# Substitutions in a nanobody against the bacterial toxin HicA

Target, HicA: MQYQYCMGKRDKLLAQMRTAPQNVTYDELFALCIDVFGQARQNAGSHAKFQTPWPGPRINIQKGSGGKAKQYQVGQVLAAIERMEGESP

Starting nanobody, numbered sequentially: AVQLQASGGGFVQPGGSLRLSCAASGFTPGIRTIGWFRQAPGKEREFVSAIGRFLGRTYYADSVKGRFTISRDNSKNTVYLQMNSLRAEDTATYYCAAFGENSWGVDSVDYWGQGTQVTVSS

Folding the sequences together gives this model.
């Protein structure tokens, strides 16, 4: 059995975004986006947009069926986080 | 407001090792990175190392690459700096720092912790 390092709640959410993005709730994704990007630019309770530090369209997230986030948007958020931490100053 | 508590400083002989810890709490939105700066007497505070909050990517100043290793334990909101092969020029007050920008300059730091002294001397 592989040794399992004790992970924080955010680490577990990020792992879920990779392995089972269909199970990520909108509320979880929204909270992560606030933590990562800061205040939402447009927020209508079921939709939110977040400014990235690079040019281009804002990150958009939407509540889907059963309170889940849209799966492809979960992937877009993860890719943005990977880009943000992958760029060196 | 972010609170940063640094610890682990001390006196060590050249070639020795120390591990610094930075316990963090109260993160505000947009804080993406935690790291270490240091300041020797009479010198400007300079970047040492940083680690990303989300993916754990690491960054090092050239002067410490290969000798220092930064790591984290997100379940404890704690960042560690393992300092090996210490030299006299590593003597400084070490400060934990939190920032949300892609810049490692002193002016880009959003929150500073209290310093912990590292002294490398024969």
């Amino acid at each position: 059995m592989q040794y399992q390092y004790c992970m924080g709640k955010r680490d577990k959410l990020l792992a879920q975004m990779r392995t089972a993005p269909q199970n990520v709730t909108y509320d979880e994704l929204f909270a992560l986006c606030i933590d990562v990007f800061g205040q939402a630019r447009q927020n209508a309770g079921s939709h939110a947009k977040f400014q990235t530090p690079w040019p281009g369209p804002r990150i958009n997230i939407q509540k889907g069926s059963g309170g889940k986030a849209k799966q492809y948007q979960v992937g877009q958020v993860l890719a943005a986080i990977e880009r943000m931490e992958g760029e060196s100053p | 407001a972010v609170q940063l508590q640094a610890s682990g400083g001390g006196f060590v002989q050249p070639g020795g090792s120390l591990r610094l810890s930075c316990a963090a709490s109260g993160f505000t939105p947009g804080i993406r990175t935690i790291g270490w700066f240091r300041q020797a007497p009479g010198k400007e505070r300079e970047f040492v190392s940083a680690i990303g909050r989300f993916l754990g990517r690491t960054y090092y100043a050239d002067s410490v690459k290969g000798r220092f290793t930064i790591s984290r334990d997100n379940s404890k909101n704690t960042v560690y700096l393992q300092m090996n092969s210490l030299r006299a020029e590593d003597t400084a007050t070490y400060y934990c720092a939190a920032f949300g920008e892609n810049s490692w300059g002193v002016d880009s730091v959003d929150y500073w912790g209290q310093g912990t002294q590292v002294t490398v001397s024969s």

All structures and outcomes here were computed, and none was tested experimentally.

## Trial 1: P29S + E101F + N102F + W104R

The prediction was that P29S + E101F + N102F + W104R greatly strengthened binding. In the binder's CDR1, S29 hydrogen-bonded to the backbone of target I34, which a proline side chain cannot do. In CDR3, F101 reached target P53, while F102 replaced glancing contacts with packing against target E87 and backbone hydrogen bonds to S88. R104 traded tryptophan's contact with target P89 for a salt bridge to E87.

The more positive loop plausibly suited this acidic stretch, although no substitution could be credited alone. This variant became the running best.

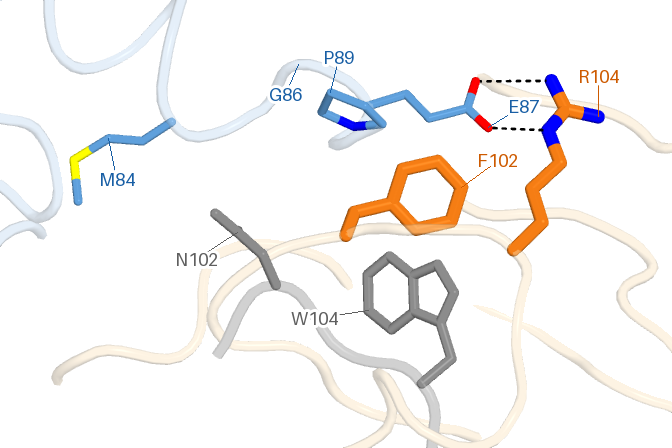
N102F and W104R near target M84, E87 and P89, with old side chains gray, new ones orange and target residues blue. These views use one predicted model apiece and draw its polar contacts as dashes; the text goes by what most predictions agree on, which may be fewer bonds.

## Trial 2: F54N + F101Q

In the F54N + F101Q variant, the predicted interaction was much weakened. In CDR2, F54 had nestled among target R10, L32, D35, V36, I81 and E85. Asparagine hydrogen-bonded to R10 and E85 but packed only against I81. Binder Q101 retained contact with target P53 and added a hydrogen bond to S88. The new polar bonds apparently could not repay the lost packing.

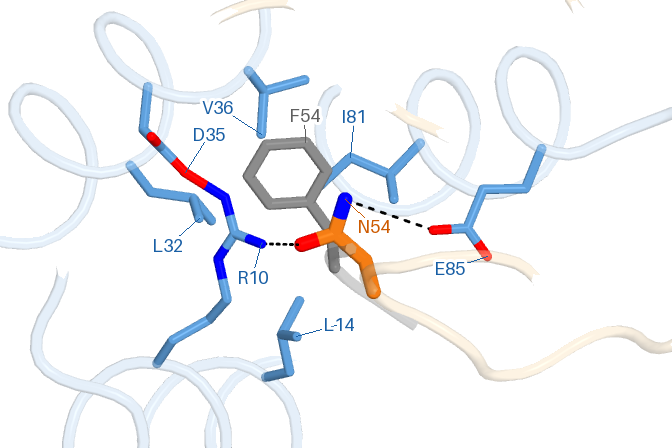
F54N amid target R10, V36, I81 and E85.

## Trial 3: S29I + R32Y + F54L + F102Y

Adding S29I + R32Y + F54L + F102Y was expected to make binding far weaker. The variant could not be placed reliably, leaving its contacts unknown. It lacked the serine and arginine that had bonded to the target backbone at I34 and V36, which may have contributed.

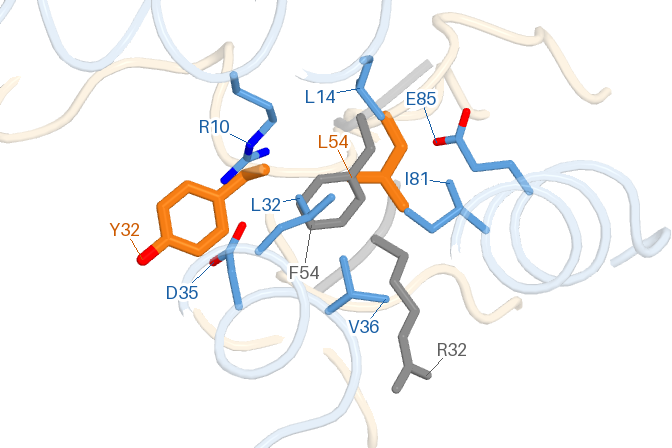
F54L and R32Y with target L32, V36 and I81.

## Trial 4: R53K + F54N

What R53K + F54N did to predicted binding was weaken it sharply. Binder R53 had formed a salt bridge with target D35. Lysine kept the charge, yet no dependable arrangement emerged. Suspicion fell on F54N, shared with trial 2.

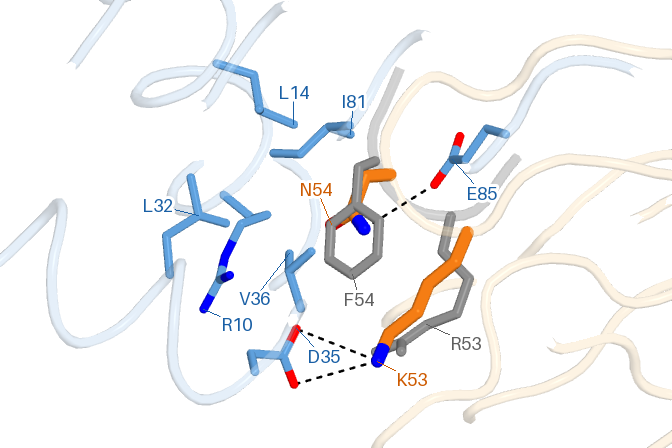
F54N and R53K beside target R10, D35 and E85.

## Trial 5: S29I + F102Y

The forecast was that S29I + F102Y greatly weakened binding. Isoleucine removed the hydroxyl available to target I34, and tyrosine added one to the ring lying against target E87. With the binding geometry uncertain, either could have been responsible.

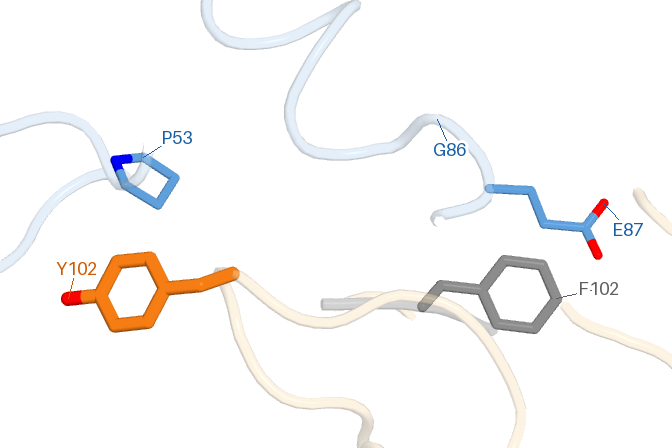
F102Y, laid onto the earlier design's pose, near target P53, G86 and E87.

## Trial 6: I31L + R32P + R57S + F102V

In the I31L + R32P + R57S + F102V variant, the modelled interaction was severely weakened. Binder I31 and R57 had made little contact, whereas R32 had engaged target V36 and M84, and F102 target E87 and S88. That made the latter changes likelier causes, though no trustworthy structure confirmed it.

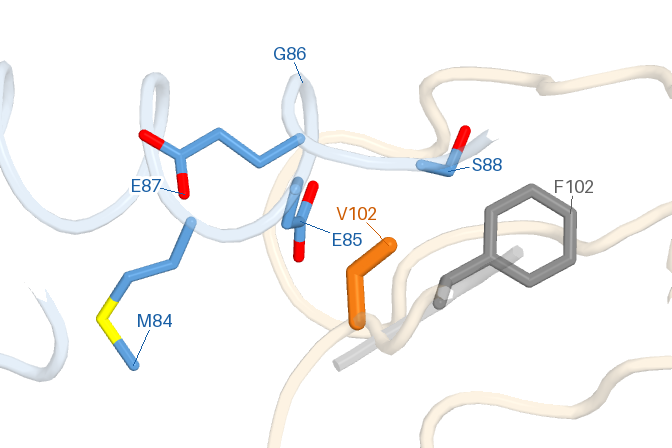
F102V alongside target M84, E87 and S88.

## Trial 7: S29V + T33A + F99M + F102V

Adding S29V + T33A + F99M + F102V was predicted to make binding much weaker. Binder T33 had only grazed target E85, and F99 had no lasting contact. Losing the S29 hydroxyl and F102 ring perhaps mattered more, but the new contacts remained unresolved.

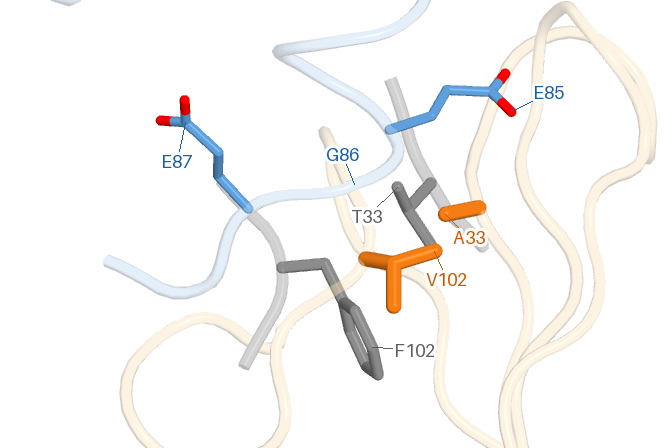
F102V and T33A near target E85, G86 and E87.

## Trial 8: R53N + F101Q

What R53N + F101Q did to computed binding was weaken it. Binder N53 kept a backbone hydrogen bond to target E85 but lost the one to R10 and the salt bridge to D35. Binder Q101 again met target P53 and S88. Arginine's attraction to D35 may therefore have outweighed its repulsion by nearby R10.

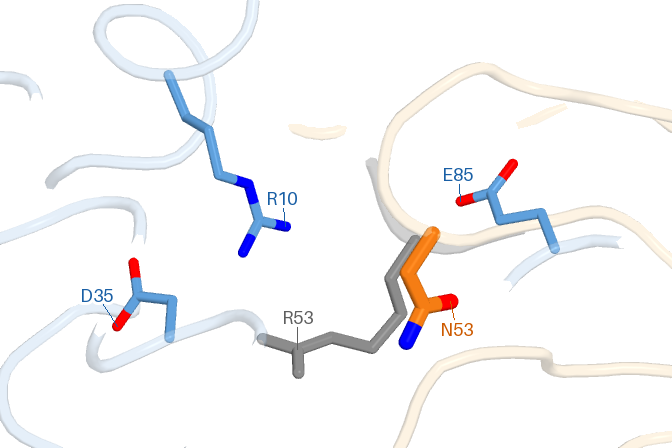
R53N with target R10, D35 and E85.

## Trial 9: S29L + F54A + R57S + F101V

The expectation was that S29L + F54A + R57S + F101V weakened binding drastically. Smaller side chains replaced the rings that had covered target V36, I81 and P53, probably sacrificing buried surface. No convincing placement was found.

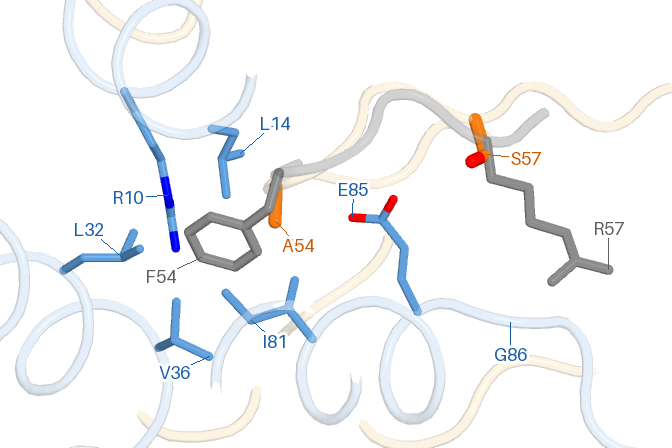
F54A and R57S near target V36, I81, E85 and G86.

## Trial 10: R53Y + F54Q

In the R53Y + F54Q variant, the predicted interaction was far weaker. Its orientation was uncertain, but removing both the charge facing target D35 and the ring against target V36 and I81 offered a plausible explanation.

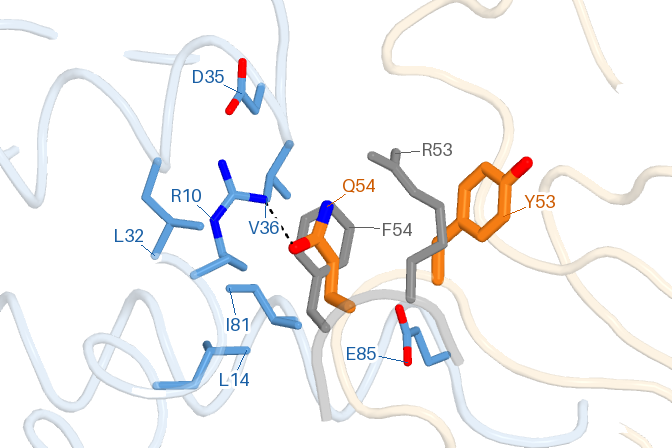
F54Q and R53Y among target D35, V36 and I81.

## Trial 11: T28I + G100R

Adding T28I + G100R was expected to make binding tighter. Binder position 28 only brushed target D35 before and after, and position 100 had no steady partner in either design, so the contacts did not explain the gain. Both substitutions joined the running best.

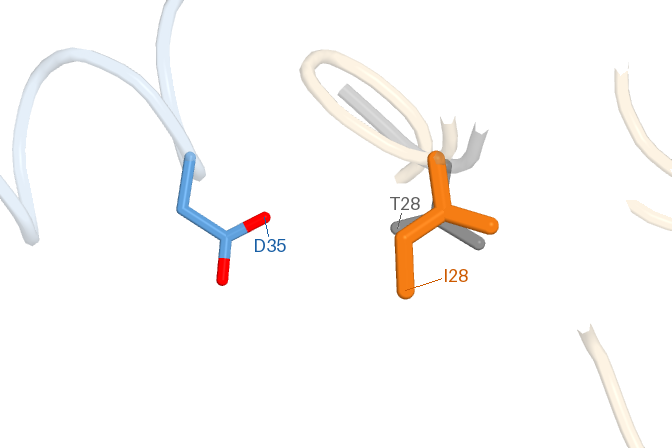
T28I beside target D35.

## Trial 12: R32P + F102L

What R32P + F102L did to modelled binding was weaken it. Binder P32 still rested against target M84 but lost arginine's hydrogen bond to the V36 backbone. Binder L102 touched target E85, giving up the E87 packing and S88 hydrogen bonds. The nanobody shifted, bringing its F101 against target W54 and separating framework N74 from target D11.

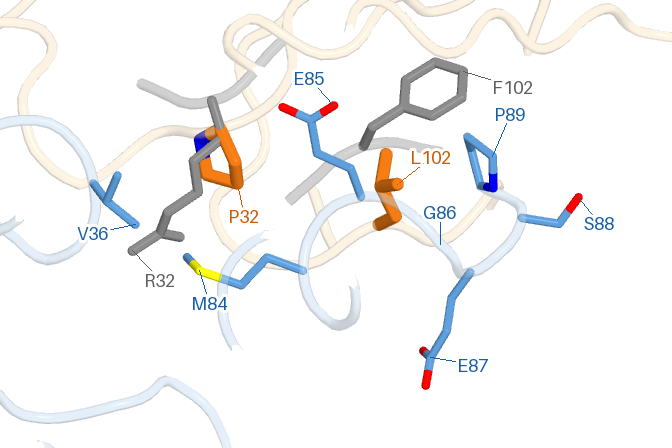
F102L and R32P with target V36, M84, E85, E87 and S88.

## Trial 13: R32P + T33V

The prediction was that R32P + T33V strengthened binding. Proline again kept contact with target M84 without bonding to V36, and binder V33 lightly touched target M84 and E85. Binder G56 gained a backbone hydrogen bond to target E85 and F101 reached target S88, although binder F54 and N74 lost some packing.

This suggested that F102L had caused the previous setback, unless valine compensated for proline here. The pair was carried into the running best.

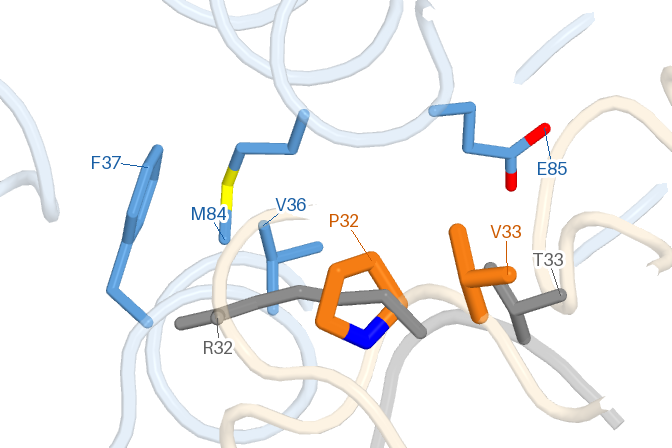
R32P and T33V near target V36, F37, M84 and E85.

## Trial 14: G30R + F54W

In the G30R + F54W variant, the computed interaction was weakened. Tryptophan kept phenylalanine's partners, but binder R30 exchanged glycine's backbone hydrogen bond with target D35 for packing against F37 and G38. Binder S29 also lost its bond to target I34, and R53 its salt bridge to D35. Extra bulk at either position may have disturbed these pairings.

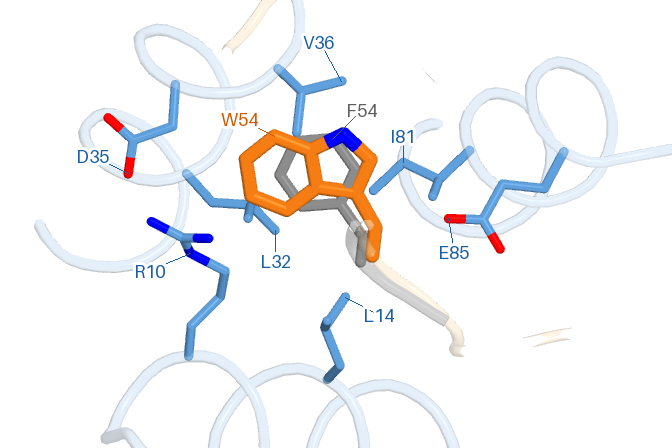
F54W amid target R10, D35, V36 and I81.

## Trial 15: S29Y + L55K + Y59T + F101H

Adding S29Y + L55K + Y59T + F101H was predicted to make binding far weaker. Binder L55 had lain against target L14, I81, E82 and E85, while Y59 had bonded to the target backbone at E85 and E87. Lysine may have suited that partly hydrophobic patch poorly, and threonine was perhaps too short, but the complex was too uncertain to tell.

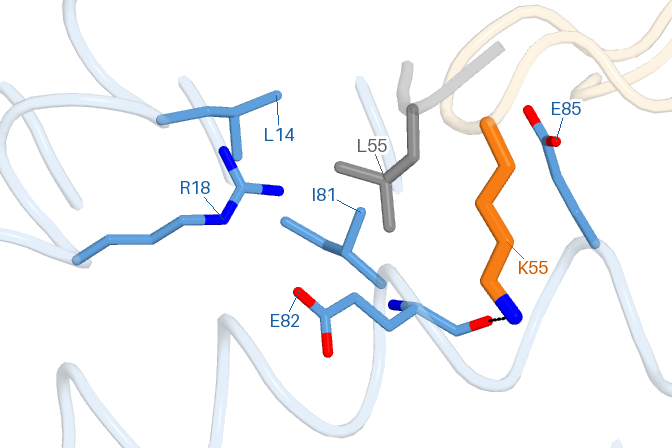
L55K among target L14, R18, I81, E82 and E85.

## Trial 16: R53P + F54L

What R53P + F54L did to predicted binding was weaken it greatly. Proline leaned against target E85 but, lacking both a charge and a backbone NH, forfeited arginine's salt bridge and hydrogen bonds. Leucine retained target R10, V36 and I81 but lost D35. Release of D35 by both positions probably contributed.

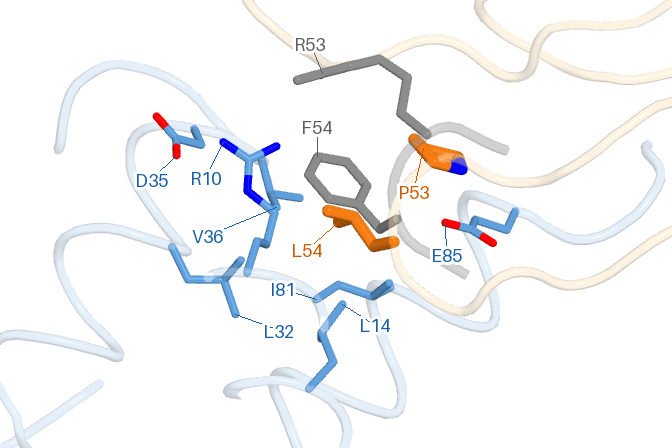
F54L and R53P near target R10, D35, I81 and E85.

## The final design

The overall best carried T28I + P29S + R32P + T33V + G100R + E101F + N102F + W104R. It was predicted to bind far better than the start, with moderate confidence in its interface.

Final sequence: AVQLQASGGGFVQPGGSLRLSCAASGFISGIPVIGWFRQAPGKEREFVSAIGRFLGRTYYADSVKGRFTISRDNSKNTVYLQMNSLRAEDTATYYCAAFRFFSRGVDSVDYWGQGTQVTVSS

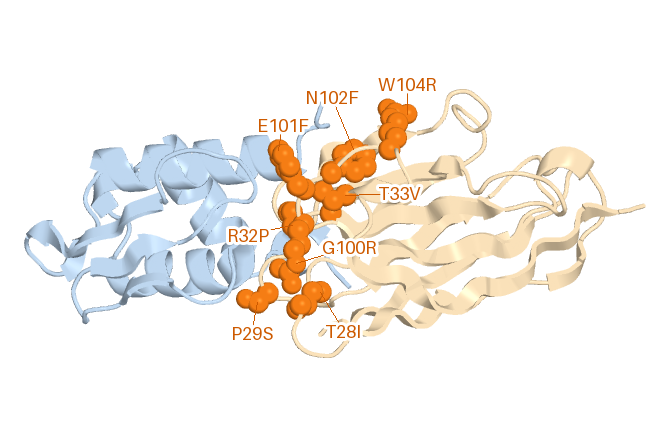
The final complex, with the target pale blue, the binder pale orange and side chains differing from the start as orange spheres.

## What the predictions favored

The predictions favored an unchanged CDR2: positive R53 facing target D35, phenylalanine at 54 and leucine at 55 covering the helical patch around target I81, and Y59 reaching the target backbone. In CDR1, they favored small residues, S29 and G30, bonding to the backbone of target I34 and D35, with P32, accompanied by V33, against target M84. In CDR3, they favored phenylalanines at 101 and 102 against the target's loops and positive R104 beside target E87.

Changes to avoid included bulk at binder positions 29 and 30, loss of charge at 53, and replacement of F54, F101 or F102. Because substitutions always came in groups, each of these preferences remained an inference.